# Nanobody substitutions against a streptococcal MarR regulator

The nanobody covers a mostly helical surface of its target, a MarR family winged helix-turn-helix transcriptional regulator from Streptococcus. One helix presents tyrosines and basic side chains, and a neighbouring helical stretch mixes leucines with acidic residues.

Target sequence: MTETAISILIKRASLAFDKQANEQLVRIGLTNSQYKILKFLYRQPSLSVTQRMIEQHFDMSNPTVTGILQNLEKNDFIYRQTNPKDARSKVIGLSQKTLDMTDELLALGAAIDQELTKNLSSSDKENLKHLLQQLLGDSPC

Starting nanobody: QVQLQESGGGLVQAGGSLRLSCAVSGILSIYYRAYWYRQAPGKQRELVAIIKGRGRTNYADSAKGRFTISRDNTKNTVYLQMDNLKPEDTAVYYCNARFFSDEYWGQGTQVTVSS

Co-folded model of the target and the binder:
Amino acid sequence: MTETAISILIKRASLAFDKQANEQLVRIGLTNSQYKILKFLYRQPSLSVTQRMIEQHFDMSNPTVTGILQNLEKNDFIYRQTNPKDARSKVIGLSQKTLDMTDELLALGAAIDQELTKNLSSSDKENLKHLLQQLLGDSPC
Amino acid sequence: QVQLQESGGGLVQAGGSLRLSCAVSGILSIYYRAYWYRQAPGKQRELVAIIKGRGRTNYADSAKGRFTISRDNTKNTVYLQMDNLKPEDTAVYYCNARFFSDEYWGQGTQVTVSS
């Protein structure tokens, strides 16, 4: 019997994640792309990230990243300052507004994940995580 | 690769003190939330203490006034200072870190409090 391919199910799950994430992020005034960049900034040492690093990490064009960063800066989620190691570039920091929202921003990610997996038992979640890691070549998310 | 390594467990007499350490590697950020849990034989794992990325703390009722969670961001290490220990505190203590949708566990360290 023919069943839905695993690759199709993975794509559907990814789209379901995007829908859930967008629904929650709109309430705090962020797009999914903006949130991904904030997460990247949270993961890096303070004031160590340039625009080029974001372009390379996300495989995004310069104009695309420029637009996202301009909106984040306009809404006071980030700031930029001259890179002390290279005056031709700027480093990007999390604004005080963003840092004051740290608990909300961190909880949002967990809330999205919990909603996506709400119908799974604890053992099924662990099995699913393990299987996805094997599929991706043991790269933890 | 994220790894959480607990240490500092052992055998101590009731009324004594221990300091547990959780060395966190592979997370460059200081903004992750850290937790201490414990699990006694035959019981469910229970929360002991929380420290948030901005340093705010919260404690289970059983730990309030006796245990202190702290962190040293320069060493990327989370601590649990346990004072006035009781036999009821005997358990395996686990470090847990949460950062956005990611969650990491240590292997645990045994704490045994003799009467």
């Amino acid at each position: 019997m023919t069943e839905t391919a695993i690759s199709i199910l993975i794509k559907r799950a990814s789209l379901a994640f995007d829908k859930q994430a967008n629904e929650q992020l709109v309430r705090i005034g962020l797009t999914n792309s903006q949130y991904k960049i904030l997460k990247f900034l949270y993961r890096q040492p303070s004031l160590s990230v340039t625009q080029r690093m974001i372009e390379q990490h996300f495989d995004m064009s310069n104009p695309t990243v420029t637009g996202i960063l301009q909106n984040l800066e306009k809404n006071d989620f980030i700031y930029r300052q001259t890179n002390p190691k290279d005056a031709r570039s700027k480093v990007i920091g999390l604004s005080q507004k963003t840092l004051d929202m740290t608990d909300e921003l961190l909880a949002l990610g967990a809330a999205i994940d919990q909603e996506l997996t709400k119908n799974l038992s604890s053992s099924d979640k662990e099995n699913l995580k393990h299987l996805l890691q094997q599929l991706l070549g043991d790269s933890p998310c | 690769q994220v790894q959480l390594q607990e240490s500092g467990g052992g055998l101590v007499q009731a009324g004594g003190s221990l300091r547990l350490s959780c060395a966190v590697s592979g997370i460059l950020s200081i903004y992750y939330r850290a937790y201490w849990y414990r699990q006694a034989p035959g019981k469910q794992r229970e929360l002991v203490a929380i420290i948030k990325g901005r340093g705010r703390t919260n404690y289970a009722d059983s730990a309030k006034g006796r245990f202190t969670i702290s962190r040293d961001n320069t060493k990327n290490t989370v601590y649990l200072q346990m004072d006035n220990l009781k036999p009821e505190d005997t358990a395996v203590y686990y470090c847990n870190a949460r950062f956005f949708s990611d969650e990491y566990w240590g292997q645990g360290t045994q704490v045994t409090v003799s009467s």

Every structure and outcome here comes from computation, and no binding has been measured. Residues are numbered sequentially along each chain, not by an antibody scheme. Substitutions are always in the binder, and each step is compared with the current lead, initially the starting nanobody.

## Step 1: L28I+S101R

In CDR1, L28 rests against target P45, while S101 in CDR3 grazes target G109 and A110. The variant underperforms in silico and is dropped. It has no reliable predicted placement, so contacts cannot show which substitution is responsible.

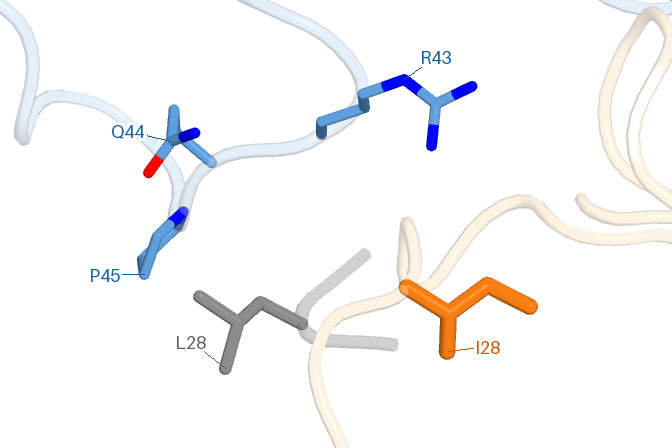
L28I overlaid on the earlier pose, with the old side chain gray, the new one orange and target R43, Q44 and P45 blue. In every panel, a dashed line is a polar contact in that particular model; only those that persist from model to model count as bonds in the text.

## Step 2: L28P+I30G+S101A

L28 and S101 still sit by target P45 and G109/A110, respectively, and I30 in CDR1 has no consistent partner. This combination underperforms the current lead in silico. Its binding geometry is uncertain, though proline and glycine together might reshape CDR1.

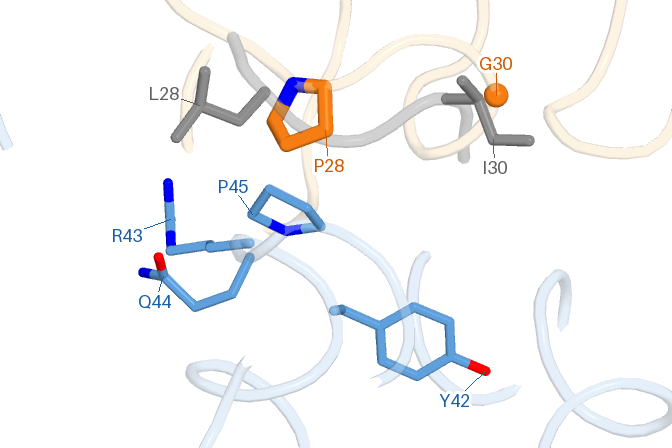
L28P and I30G overlaid on the earlier pose, near target Y42, R43, Q44 and P45.

## Step 3: R33V

R33 in CDR1 makes no lasting contact with the target. The valine variant outperforms the starting nanobody in silico and becomes the current lead.

V33 lightly brushes target L106, and binder R54 gains a hydrogen bond to the backbone of target L99. A compact nonpolar group probably suits the neighbourhood of a leucine better than a long, charged one.

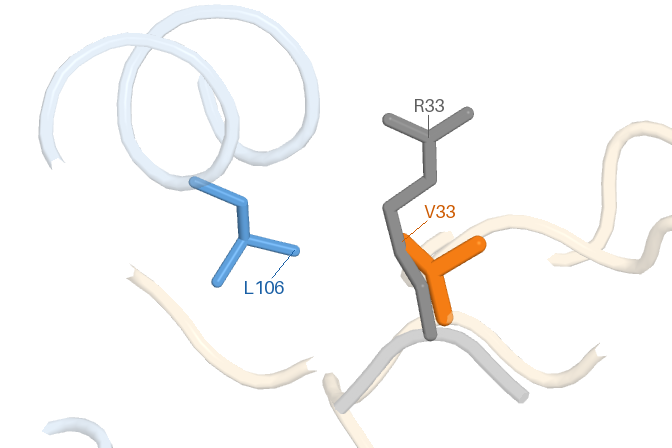
R33V beside target L106.

## Step 4: K52T+F99W+S101N

K52 in CDR2 leans on target D103, F99 in CDR3 lies against target Y42, R43 and L106, and S101 skims target G109 and A110. In silico, the result underperforms by a wide margin. No dependable complex emerges. Tryptophan may be too bulky here, but its effect is not isolated.

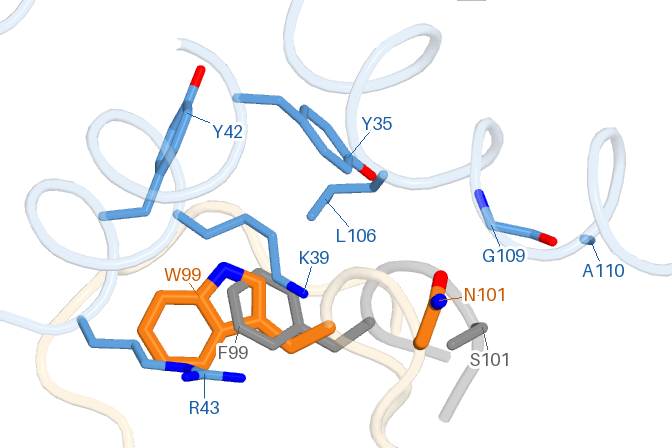
F99W and S101N with target Y42, R43, L106, G109 and A110.

## Step 5: F100Y

F100 in CDR3 nestles among target Y35, K39, Y42, L105 and L106. With one added hydroxyl, the design underperforms heavily in silico and can no longer be placed with confidence. The likely reason is that this largely nonpolar pocket lacks either room or a hydrogen-bond partner for the hydroxyl, which is costly to bury unpaired.

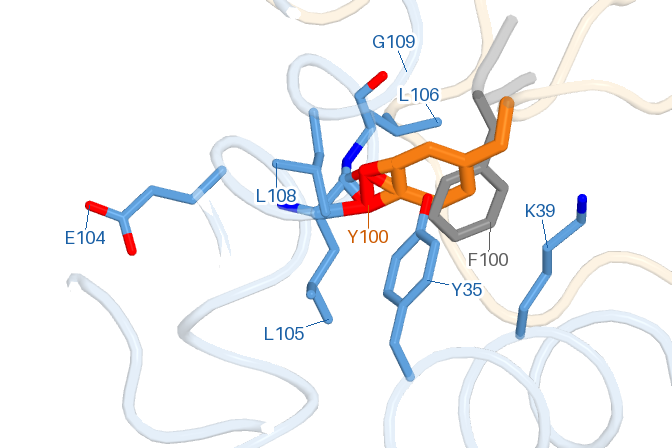
F100Y among target Y35, K39, L105 and L106.

## Step 6: L28R+G53R+R56Y

L28 touches target P45. In CDR2, the G53 backbone hydrogen-bonds to target D103, which R56 only just reaches. The variant greatly underperforms in silico, and its pose is unresolved. Arginine may crowd the close approach that glycine allows, although the other substitutions could also contribute.

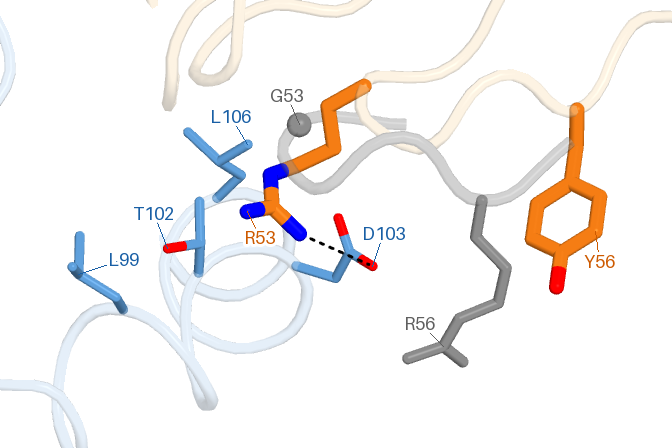
G53R and R56Y near target L99, T102, D103 and L106.

## Step 7: Y31L+R54Q+R56S

Y31 in CDR1 contacts target Y42, L99 and T102. R54 in CDR2 meets target L99 and T102, hydrogen-bonds to the L99 backbone and forms a salt bridge with target D100, while R56 grazes target D103. Replacing all three yields a design that underperforms sharply in silico. No trustworthy pose is available, but neutral glutamine cannot keep the salt bridge, which is one plausible cost.

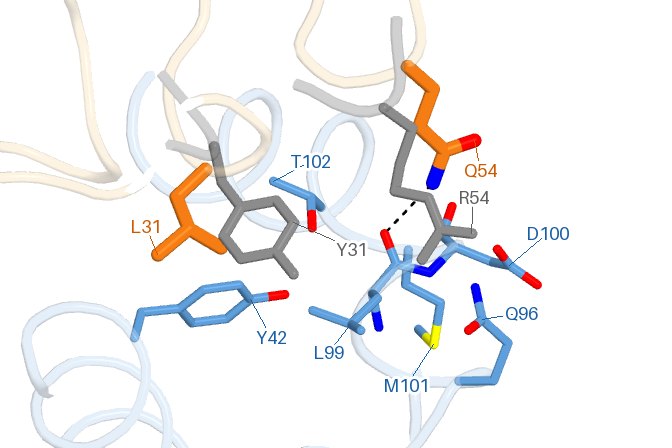
Y31L and R54Q with target Y42, L99, D100 and T102.

## Step 8: K52L+S101A

In the current lead, K52 touches target D103 without the salt bridge it has in the starting design, and S101 skims target G109 and A110. The pair outperforms in silico, and both substitutions are carried forward.

L52 keeps the contact with target D103, and A101 settles against target D113. Binder R54 trades packing against target L99 for D103. Nonpolar groups may serve better where polar ones lack a bonding partner, though neither substitution can be credited alone.

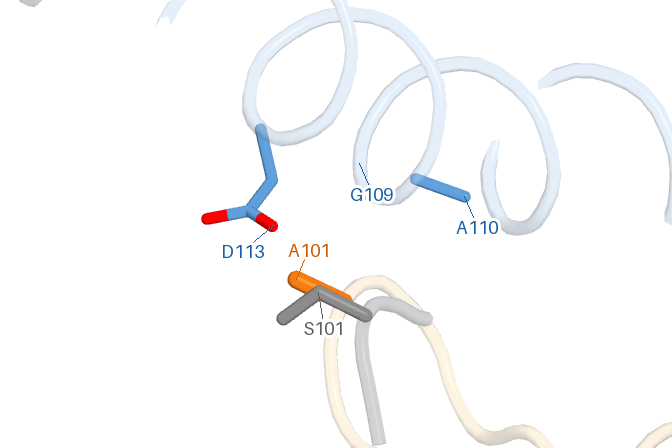
S101A beside target G109, A110 and D113.

## Step 9: I30G+G53P+R98Y

Neither I30 nor R98 in CDR3 holds a steady target contact, and G53 hydrogen-bonds through its backbone to target D103. This variant outperforms the current lead by a large margin in silico and replaces it.

P53 gives up that hydrogen bond but fits against target T102, D103 and L106. Y98 lies along target A110, D113 and Q114 and hydrogen-bonds to D113, while G30 remains unengaged. Both rings plausibly help by covering more of the helix, but their shares cannot be separated.

Elsewhere, binder Q1 reaches target C141, V33 closes in on target L106, and L28 moves from target P45 to R43. Binder S29 loses its hydrogen bond to target Y42, and Y31 leaves target L99.

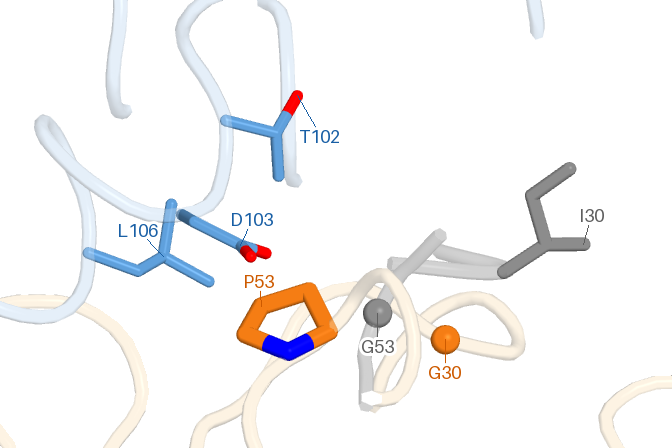
G53P and I30G, with target T102, D103 and L106.

## Step 10: L28I+L52K+Y98R

L28 now contacts target R43 and Q44, L52 meets target D103, and Y98 spans target A110, D113 and Q114. The variant underperforms markedly in silico.

I28 retains only target Q44, while K52 and R98 scarcely reach target D103 and A110, respectively. The binder's own Y35 also loses a hydrogen bond to target Q114. Thinner packing at all three sites probably adds up.

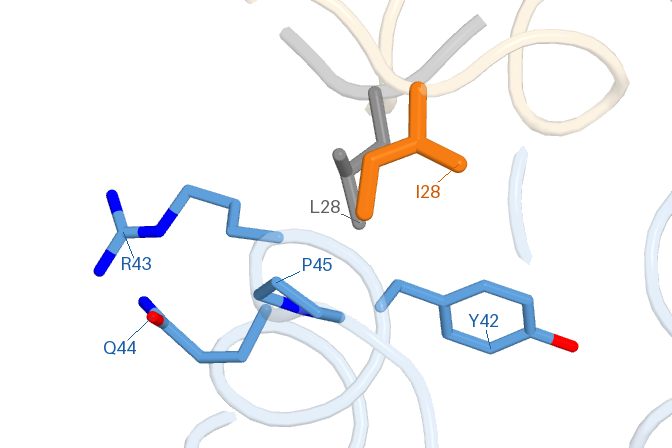
L28I near target Y42, R43, Q44 and P45.

## Step 11: F100L

F100 sits among target Y35, K39, Y42 and L106 and shares a backbone-to-backbone hydrogen bond with target A110. Leucine here substantially underperforms in silico.

L100 contacts target K39 and R43, with a backbone hydrogen bond to R43, and lets go of the other partners. Hydrophobicity alone seems insufficient: together with F100Y, this suggests a pocket suited to a flat ring without a polar tip.

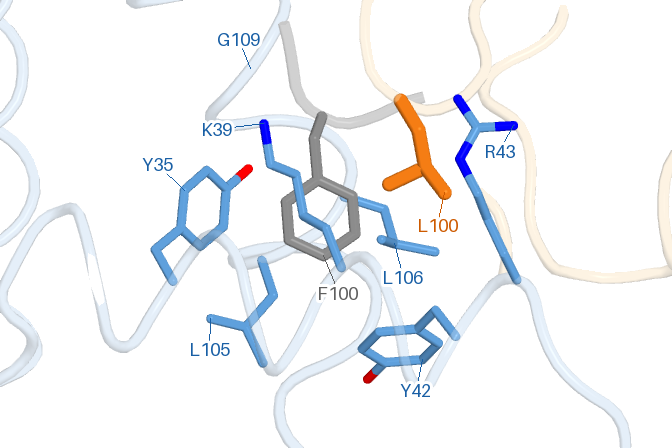
F100L with target Y35, K39, Y42, R43 and L106.

## Step 12: G26Y+Y31N+L52V

G26 in CDR1 brushes target R43, Y31 rests on target Y42, and L52 on target D103. In silico, the combination underperforms the current lead.

Y26 finds no stable partner, whereas N31 and V52 keep their predecessors' contacts. Binder I27 picks up target R43, but L28 loses target R43 and Q44, and A101 loses target G109. These indirect shifts may account for the decline.

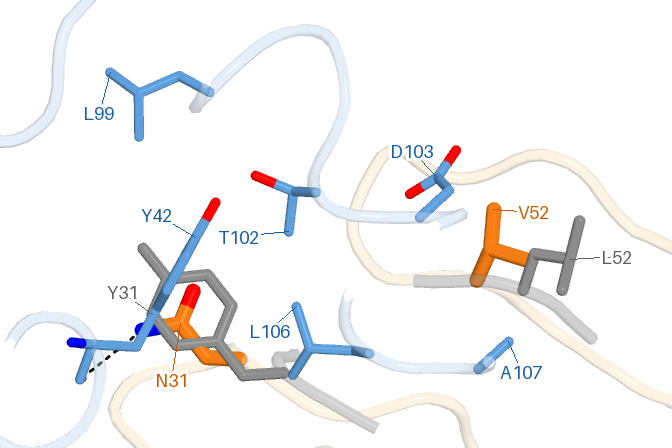
Y31N and L52V near target Y42, T102, D103 and L106.

## Step 13: L28G+V33A+P53A

L28 lies against target R43 and Q44, V33 against target L106, and P53 against target T102, D103 and L106. The trimmed design strongly underperforms in silico.

G28 disengages and A33 hardly reaches target L106. A53 touches target T102 and restores the backbone hydrogen bond to D103, while binder Y35 and Y98 lose their hydrogen bonds. The recovered bond apparently cannot offset the combined losses.

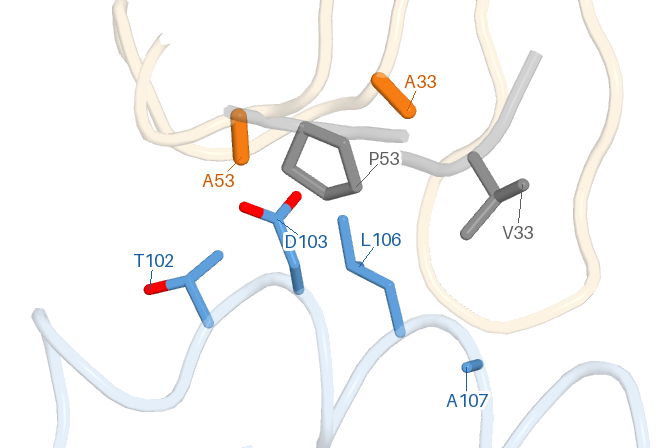
P53A and V33A with target T102, D103, L106 and A107.

## Step 14: V33T+F99T

V33 touches target L106, and F99 lies across target K39, Y42 and R43. The double threonine variant underperforms severely in silico, with no reliable docking arrangement. Placing a hydroxyl beside leucine and removing a broad aromatic face could each be costly.

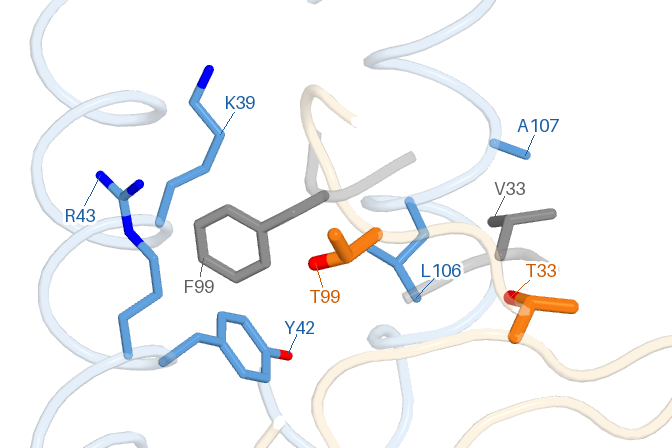
F99T and V33T near target K39, Y42, R43 and L106.

## Step 15: P53E+R56E+F100Y

P53 contacts target T102, D103 and L106, R56 skirts D103, and F100 occupies the pocket by target Y35 and Y42. This design underperforms by a long way in silico, and its placement is uncertain. F100Y is already damaging alone in step 5, and the glutamates may add repulsion from target D103.

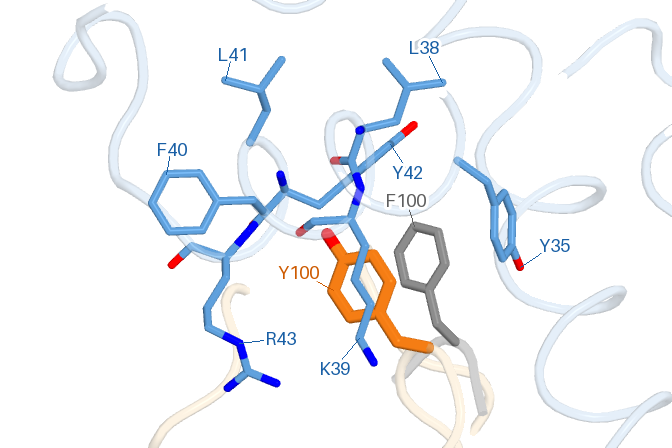
F100Y overlaid on the earlier pose, with target Y35, K39, Y42 and R43.

## Step 16: L28D+Y98R

L28 meets target R43 and Q44, while Y98 covers target A110, D113 and Q114. In silico, the pair greatly underperforms.

D28 touches target P45 and forms no salt bridge with R43. R98 merely grazes target A110, and binder Y35 loses its bond to target Q114. As in step 10, arginine does not pair with target D113, suggesting that fit matters more here than opposite charge.

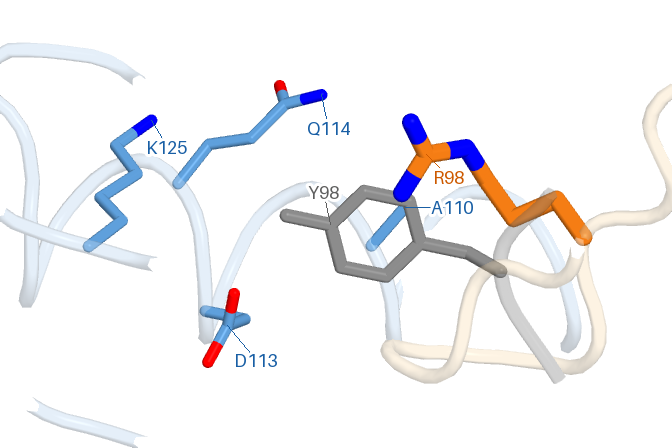
Y98R with target A110, D113, Q114 and K125.

## Step 17: Y32L+V33L+P53Y

Y32 in CDR1 has a glancing contact with target L106, V33 a firmer one, and P53 sits against target T102, D103 and L106. The variant underperforms heavily in silico. No convincing pose is found, so crowding by the larger residues at 33 and 53 is only a possibility.

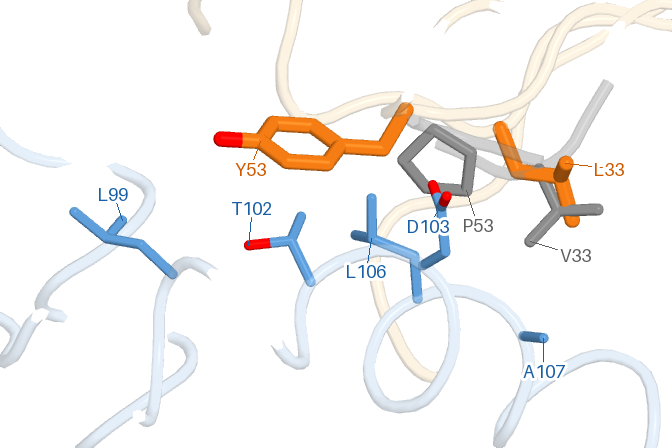
P53Y and V33L near target L99, T102, D103 and L106.

## Step 18: Y31E+F99L+E103Y

Y31 contacts target Y42, and F99 contacts target K39, Y42 and R43. E103 in CDR3 forms a salt bridge with target K125 but lies near the like-charged target D113. The result underperforms by a wide margin in silico and lacks a well-defined pose. Losing aromatic packing and the salt bridge probably outweighs any relief of repulsion.

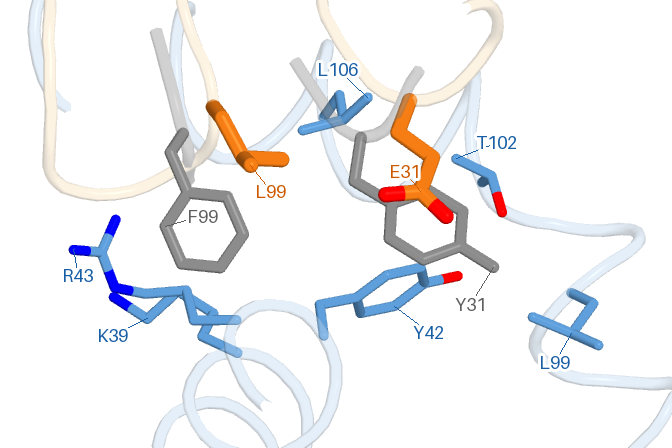
F99L and Y31E with target K39, Y42, R43 and L106.

## The final design and what the target favors

The best design overall is the lead from step 9, which carries I30G+R33V+K52L+G53P+R98Y+S101A. It far outperforms the starting nanobody in silico, and its interface is predicted with confidence.

Final sequence: QVQLQESGGGLVQAGGSLRLSCAVSGILSGYYVAYWYRQAPGKQRELVAIILPRGRTNYADSAKGRFTISRDNTKNTVYLQMDNLKPEDTAVYYCNAYFFADEYWGQGTQVTVSS

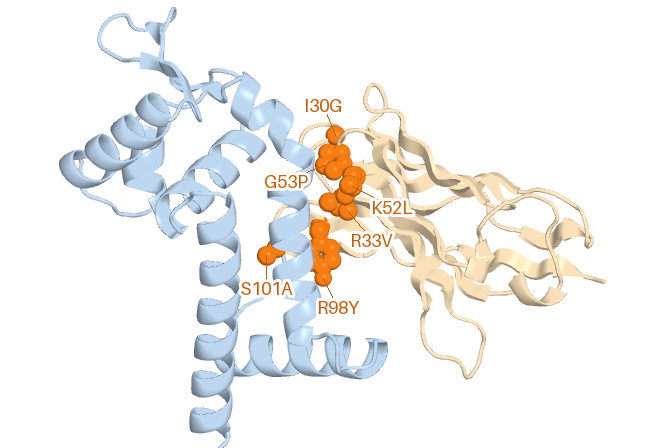
The final complex, with the target pale blue, the binder pale orange and side chains that differ from the start as orange spheres.

The predictions favor an aromatic core in CDR3. The clearest case is phenylalanine at binder position 100, among target Y35, K39, Y42 and L106, where tyrosine or leucine alone sharply reduces predicted binding. Combined substitutions also support phenylalanine at 99, against target K39, Y42 and R43, and tyrosine at 98, along target A110, D113 and Q114.

Around target D103 and L106, the preference is for modest nonpolar side chains: binder V33, L52 and P53, of which only V33 is introduced alone. The favored design also keeps a small A101 by target G109, with binder L28 and Y31 covering the target stretch from Y42 to Q44. Its salt bridges join binder R54 to target D100, binder D102 to target K39 and R43, and binder E103 to target K125.

The predictions argue against altering F100 and, less directly, against replacing its aromatic neighbours, enlarging or trimming V33 and P53, or adding a charge simply because an opposite one lies nearby.